The target is a type II toxin-antitoxin system RelE/ParE family toxin from the Parcubacteria group: MNIIRTDDFESSFLKLPLEIQRLYSTQAKRFRENWRDPRLHIKKVRGLAHVFSFRITRRYRVLFYFQNAETAIFFDVDHRKDVYE

The starting binder is a nanobody of 122 residues: QVQLVESGGGSVQAGGSLRLSCAASGSISSFDRVGWYRQAPGKQRELVAAILGPRYIRYADFVKGRFTISRDNAKNTVYLQMNSLKPEDTAVYYCKATKFGISDGSGAVEYWGQGTQVTVSS

In silico complex, binder last:
Amino acid sequence: MNIIRTDDFESSFLKLPLEIQRLYSTQAKRFRENWRDPRLHIKKVRGLAHVFSFRITRRYRVLFYFQNAETAIFFDVDHRKDVYE
Amino acid sequence: QVQLVESGGGSVQAGGSLRLSCAASGSISSFDRVGWYRQAPGKQRELVAAILGPRYIRYADFVKGRFTISRDNAKNTVYLQMNSLKPEDTAVYYCKATKFGISDGSGAVEYWGQGTQVTVSS
């Protein structure tokens, strides 16, 4: 799976704690090898038919959509404030 | 085609408030992601706030609780309430809307407004 990262993603990524940036690299490698890897915990975003997420940790996720069968677009990464709700 | 029209910009003193509106026209019945961006002279355009789907809201760190984004689906309009304005908030503010799941090979379509000027005097 090819990965393209948007400017919005890059801006958000640089603001993450360095530990989360490091853990992202592990998860991004898994996504490239097999986006269906169960360790990614891929979910469809509630209320959106075409937007998905995968976990970096319990509190951080990457938001993405598929451009086509071979390429995913990472457009955001953020703190999941609803994890404890 | 969808067109986005921003309104509500203007000049205010520091500490003041403004409410920006972004009205959509055209055939799209809803947007999947809507947001506000800003661009000051000589700087890159930056995200201010966005709504993803029905209830996921994101703010830039510099907002620090001063701005509130909201959406009225019946009017196909998105708002930005800006309080406690500072001179550094001076910029052109742009509305952006995205529809995902476009089968034309792009995966998404994006629309931008023409922008509205916000000027905050000290």

The site centers on the target's strands, where Tyr65 and Phe75 form a hydrophobic patch with loop residues Leu48 and Val51. Binder Leu52 and Phe100 rest on this patch, while binder Arg33 and Arg58 form salt bridges with target Asp8 and Asp76, respectively. Numbering is sequential along each chain, without an antibody scheme. All structures and outcomes here come from computation rather than measurement.

Candidate 1 combines p.Asp32Asn, p.Arg58Leu and p.Phe100Tyr, one in each CDR. Asp32 lies against target Leu48, Arg58 bonds to target Ser12 and Asp76, and Phe100 covers target Val51, Tyr65 and Phe75. The set yields a binder predicted to grip far less firmly than the start, and no reliable pose emerges. Losing a salt bridge or burying a hydroxyl could be responsible.

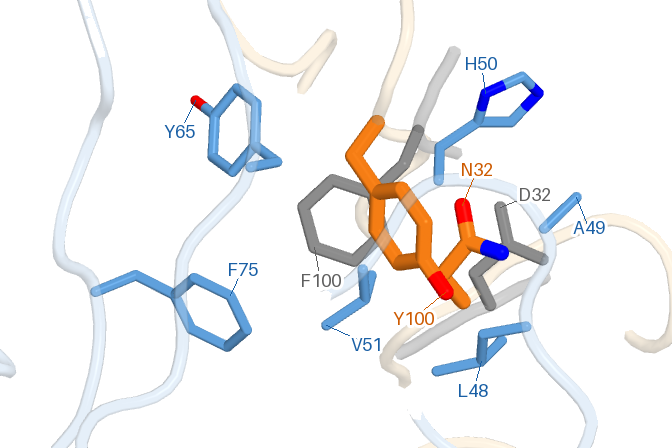
Changes p.Phe100Tyr and p.Asp32Asn are overlaid on the earlier pose, with old side chains gray, new ones orange and target residues, including Leu48, Tyr65 and Phe75, blue. Dashes in these pictures mark polar contacts in a single prediction; the discussion ignores those that don't recur across predictions.

Candidate 2 alters CDR3 with p.Phe100Trp, p.Gly105Ser and p.Ser106Tyr. Phe100 occupies the hydrophobic patch, Gly105 grazes target Gln67, and Ser106 grazes target Tyr65 and Gln67. Against the running best, this set is predicted to underperform badly. Its placement is uncertain, but the larger aromatic side chains may not fit.

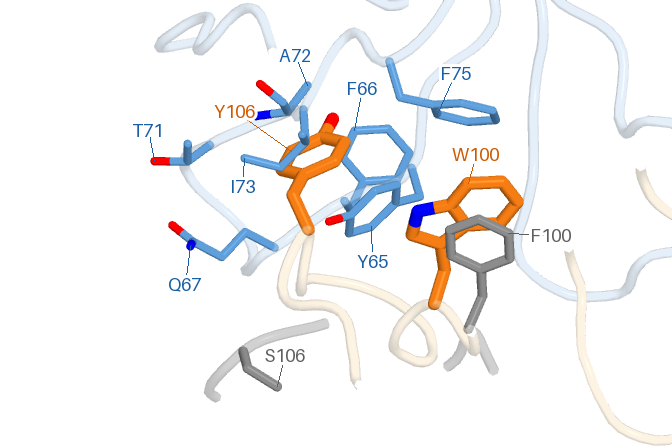
Changes p.Phe100Trp and p.Ser106Tyr are overlaid on the earlier pose near target Tyr65, Gln67 and Phe75.

Candidate 3 carries p.Tyr56Lys, p.Phe100Leu and p.Gly105Leu. Tyr56, in CDR2, touches and hydrogen-bonds to target Asp78, while Phe100 and Gly105 sit as before. The combination is predicted to be highly detrimental to binding. No dependable pose results, and removing two aromatic rings may cost too much packing.

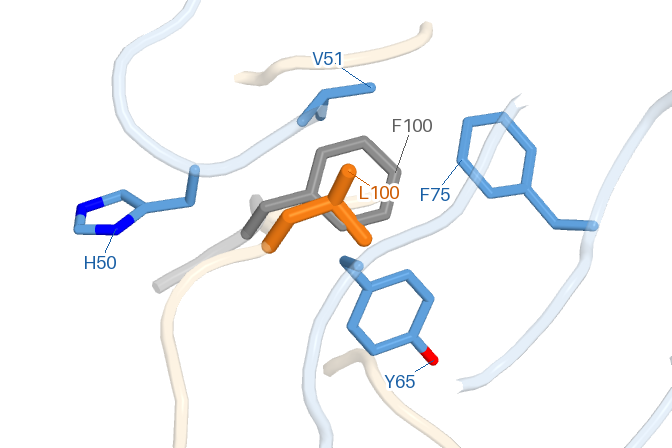
Change p.Phe100Leu is overlaid on the earlier pose near target Val51, Tyr65 and Phe75.

Candidate 4 pairs p.Pro54Val with p.Gly101Arg. Pro54 in CDR2 skims target Arg46 and Gly47, and Gly101 in CDR3 skims target His50. What the pair produces is essentially unaltered predicted binding. Val54 makes no steady contact, and Arg101 only brushes target Tyr65 through Gln67. The pose shifts, with gains and losses elsewhere that may cancel. The start remains the running best.

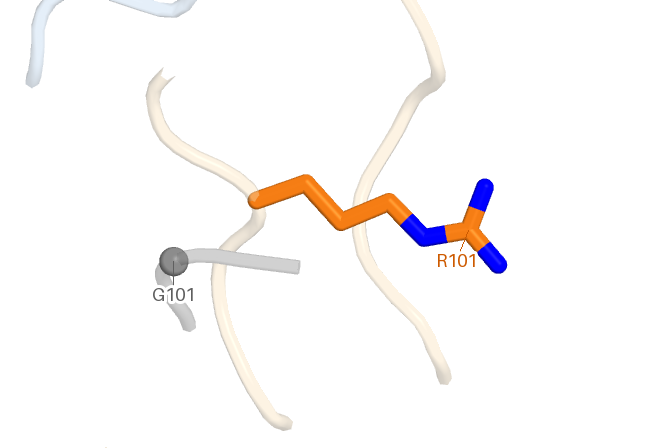
Change p.Gly101Arg is shown in the new pose with the old binder overlaid and no target residue near enough to draw.

Candidate 5 introduces p.Arg33Ile, p.Gly101Ser and p.Gly105Leu. Arg33, in CDR1, pairs with target Asp8 and leans on target Phe75, whereas both glycines make only glancing contact. These changes yield a binder expected to grip far less firmly, with no trustworthy pose. The missing positive charge is a plausible cause, though it is not tested alone.

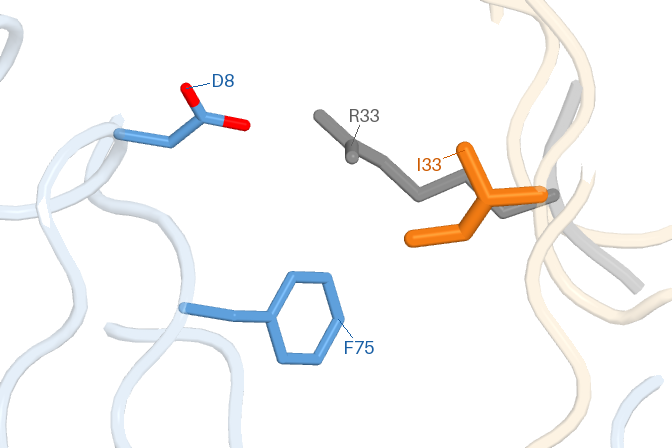
Change p.Arg33Ile is overlaid on the earlier pose beside target Asp8 and Phe75.

Candidate 6 makes the single change p.Arg58Lys, where arginine hydrogen-bonds to target Ser12 and forms a salt bridge with target Asp76. It outperforms the running best in the prediction and is carried forward. Lysine keeps the same interactions, so the contacts do not explain the gain.

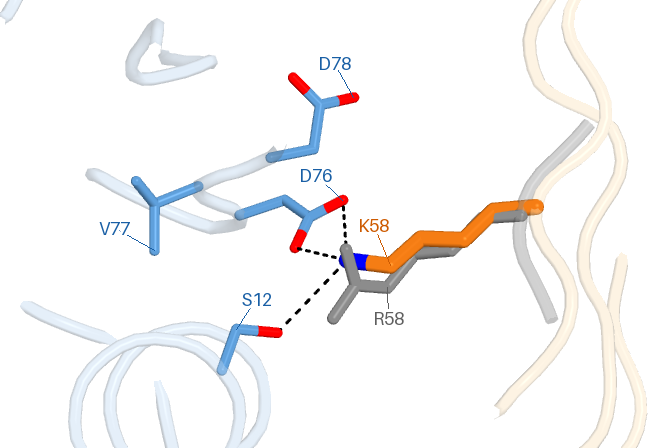
Change p.Arg58Lys appears beside target Ser12 and Asp76.

Candidate 7 tries p.Ser106Asn, at a serine just within reach of target Tyr65 and Gln67. The change is predicted to be roughly neutral for binding and is not kept. Asparagine touches the same residues just as lightly, apparently adding nothing.

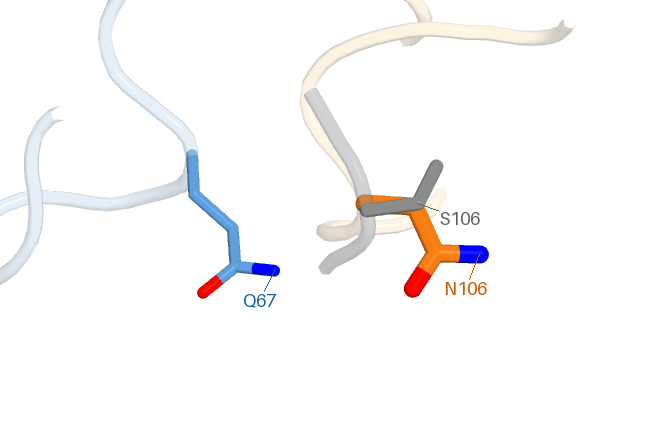
Change p.Ser106Asn appears beside target Gln67.

Candidate 8 combines p.Gly105Asn, p.Ser106Gln and p.Ala108Leu in CDR3. Gly105 and Ser106 hardly engage the target, while Ala108 rests on target Tyr65. What the trio produces is tighter predicted binding, and all three changes join Lys58 in the running best.

Asn105 hydrogen-bonds to target Asn68 and, through its backbone, to target Gln67, which Gln106 merely brushes. Leu108 packs against target Thr6 and makes a backbone hydrogen bond to target Tyr65. The pose also shifts: binder Arg33 gains a salt bridge to target Asp76 and binder Tyr56 engages target Arg46, although CDR1 loses some packing. The added bonds probably help, but no one change can take the credit.

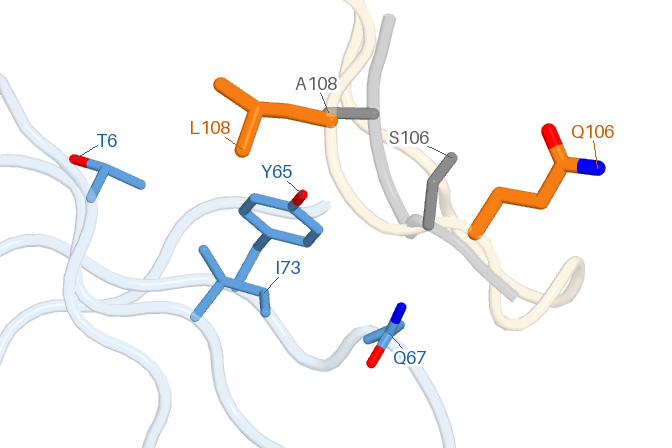
Changes p.Ala108Leu and p.Ser106Gln appear near target Thr6, Tyr65 and Gln67, with the old binder overlaid on the new pose.

Candidate 9 applies p.Lys58Arg, p.Gly101Val and p.Leu108Ala. Lys58 bonds to target Ser12 and Asp76, the backbones of Gly101 and Leu108 bond to target Tyr65, and Leu108 also meets target Thr6. The set yields a binder modelled to grip far less firmly, without a reliable pose. Undoing the favorable lysine likely contributes, and the smaller alanine or the beta-branched valine may add to the loss.

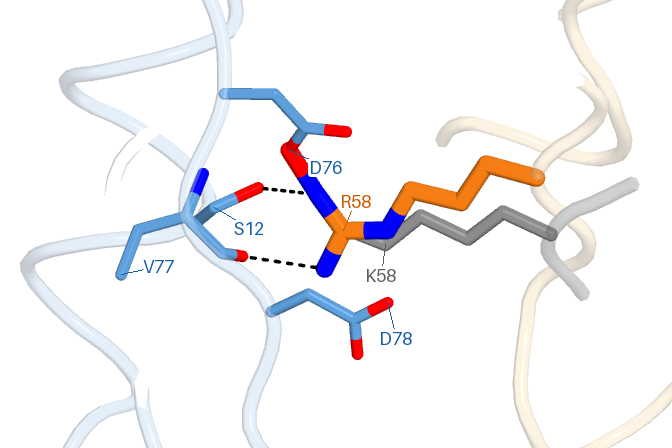
Change p.Lys58Arg appears beside target Ser12, Asp76 and Asp78.

Candidate 10 tests p.Ser103Gly, at a CDR3 residue whose backbone hydrogen-bonds to the backbone of target Gln67. Its computed standing about matches the running best, so serine stays. The bond survives, as it needs no side chain, which may explain the tolerance even though binder Asn105 loses its bond to target Asn68.

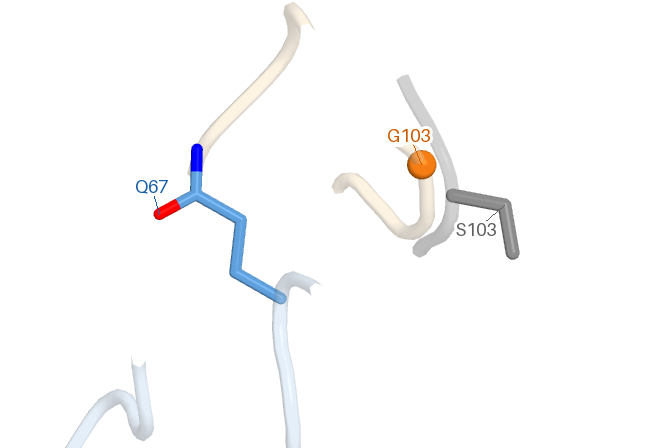
Change p.Ser103Gly appears beside target Gln67.

Candidate 11 carries p.Leu52Ile, p.Asn105Gly and p.Gln106Ser. Leu52, in CDR2, nestles against target Leu48 and Phe75. Asn105 bonds to target Gln67 and Asn68, and Gln106 grazes the former. The set is predicted to be strongly detrimental to binding, and its placement is unresolved. Isoleucine's different branching may suit the patch poorly, and removing the Asn105 amide may also matter.

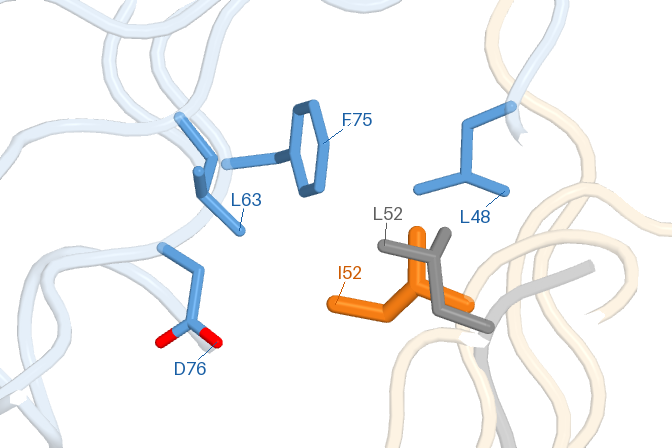
Change p.Leu52Ile appears among target Leu48, Leu63 and Phe75.

Candidate 12 pairs p.Gly101Leu with p.Gln106Gly. Gly101 makes a backbone hydrogen bond to target Tyr65, and Gln106 scarcely reaches target Gln67. What the pair produces is tighter modelled binding, and both changes are carried forward. Leu101 keeps the backbone bond, while the backbones of Gly106 and Ser103 gain bonds to target Gln67. Binder Asp104 replaces Asn105 as the partner of target Asn68. Glycine's flexibility may let the loop settle along the strand, though leucine could contribute too.

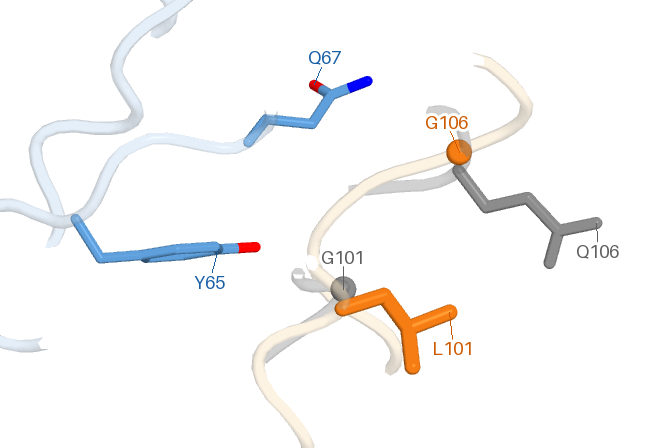
Changes p.Gly101Leu and p.Gln106Gly appear beside target Tyr65 and Gln67.

Candidate 13 introduces p.Tyr56Gln, p.Phe100Tyr and p.Ser103Pro. Tyr56 now lies against target Val45, Arg46, Leu48 and Val83, Phe100 covers the hydrophobic patch, and Ser103 bonds to target Gln67. These changes yield a binder predicted to grip far less firmly, with no credible pose. Each is suspect: glutamine removes a ring, tyrosine brings a hydroxyl to a nonpolar surface, and proline lacks a backbone hydrogen-bond donor.

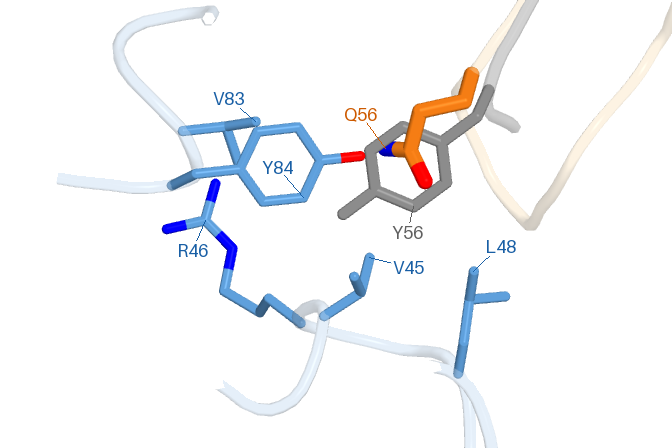
Change p.Tyr56Gln is overlaid on the earlier pose near target Val45, Arg46, Leu48 and Val83.

Candidate 14 alters CDR2 with p.Leu52Phe and p.Gly53Asp. Leu52 contacts target Leu48 and Phe75, and Gly53 skims that same leucine. The pair is predicted to underperform the running best by a wide margin. Phe52 keeps both partners, and Asp53 brushes target Gly47 and Leu48. Despite some new contacts elsewhere, binder Tyr56 and Leu101 lose their hydrogen bonds to target Arg46 and Tyr65, respectively. Extra bulk, or a charge beside the hydrophobic patch, may disturb the fit.

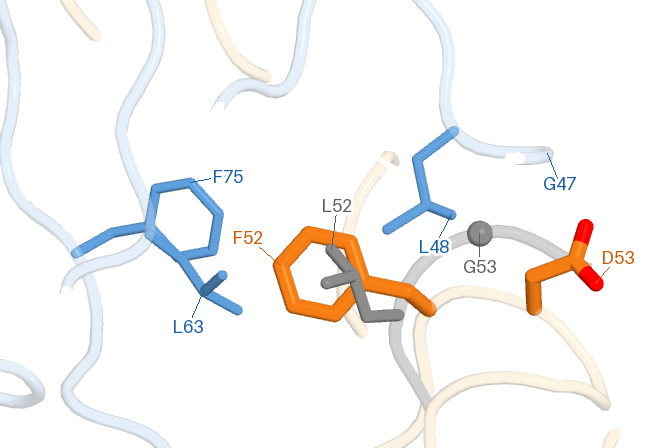
Changes p.Leu52Phe and p.Gly53Asp appear near target Gly47, Leu48 and Phe75.

Candidate 15 makes the single change p.Gly106Ser, where the glycine backbone bonds to target Gln67. It is predicted to be detrimental to binding. That bond persists and neighboring backbone bonds appear, but binder Leu101 loses its bond to target Tyr65, binder Ile102 its packing there, and binder Asp104 its bond to target Asn68. This suggests that glycine serves by shaping the surrounding loop.

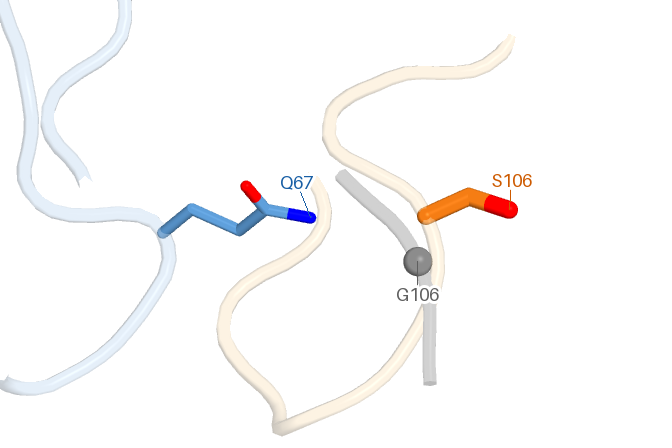
Change p.Gly106Ser appears beside target Gln67.

Candidate 16 combines p.Leu52Pro, p.Lys58Arg and p.Gly107Leu. Leu52 sits on the patch, Lys58 bonds to target Ser12 and Asp76, and Gly107 in CDR3 grazes target Tyr65, Gln67 and Ile73. What the set produces is much weaker predicted binding, with no settled pose. Arginine is already the less favored residue at 58, proline may distort CDR2, and leucine may crowd CDR3.

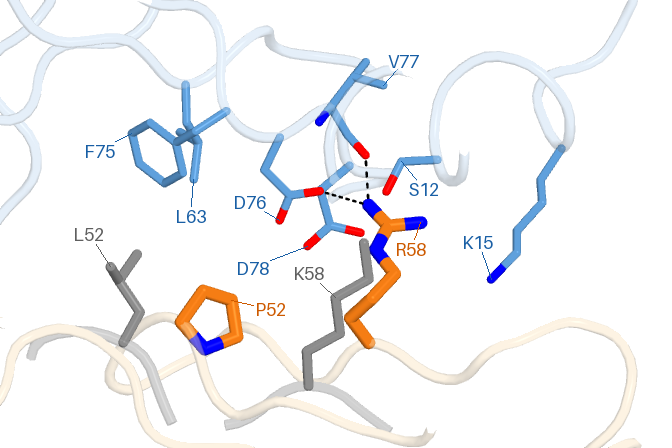
Changes p.Lys58Arg and p.Leu52Pro appear near target Ser12, Phe75 and Asp76.

Candidate 17 tries p.Leu108Ile, where leucine touches target Thr6 and bonds through its backbone to target Tyr65. The change yields a binder expected to grip less firmly. Isoleucine packs against target Thr6, Tyr65 and Ile73, but the backbone bond now comes from binder Gly107. Branching near the backbone may reposition the loop at a cost the added packing does not repay.

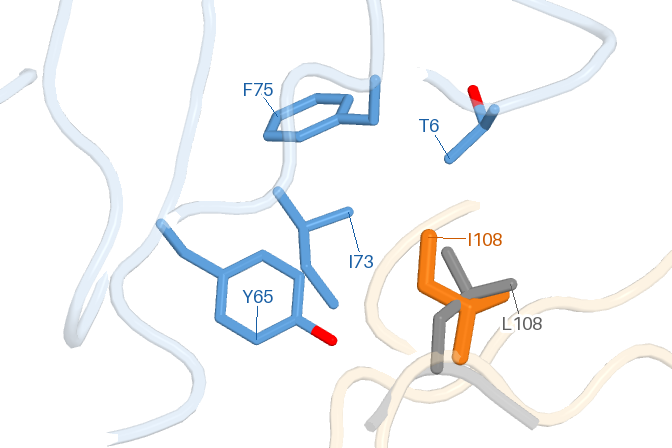
Change p.Leu108Ile appears among target Thr6, Tyr65 and Ile73.

The overall best is candidate 12, predicted to bind far better than the start. It carries p.Arg58Lys, p.Gly101Leu, p.Gly105Asn, p.Ser106Gly and p.Ala108Leu: QVQLVESGGGSVQAGGSLRLSCAASGSISSFDRVGWYRQAPGKQRELVAAILGPRYIKYADFVKGRFTISRDNAKNTVYLQMNSLKPEDTAVYYCKATKFLISDNGGLVEYWGQGTQVTVSS

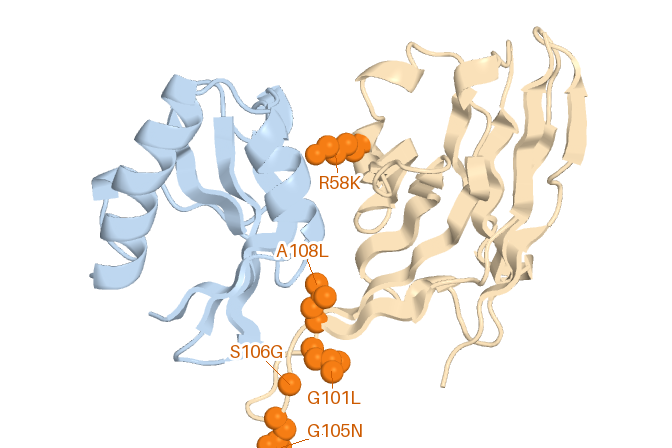
The whole final complex shows the target in pale blue and the binder in pale orange, with side chains that differ from the start as orange spheres.

Against this target, the predictions favor a hydrophobic center with polar anchors around it. Binder Leu52 and Phe100 cover target Leu48, Val51, Tyr65 and Phe75, with the ring of binder Tyr56 alongside. Positive side chains at binder positions 33, 58 and 96 meet target Asp8 and Asp76, and lysine is preferred to arginine at 58. CDR3 follows target Tyr65 through Asn68 largely by backbone hydrogen bonds, with glycine favored over serine at binder position 106 and leucine over isoleucine at 108.

The predictions disfavor every set that replaces binder Arg33, Leu52, Tyr56 or Phe100, although none of these is changed alone. The safer course is to preserve them, keep new charge away from the hydrophobic patch, and avoid proline where the CDR3 backbone bonds to the target.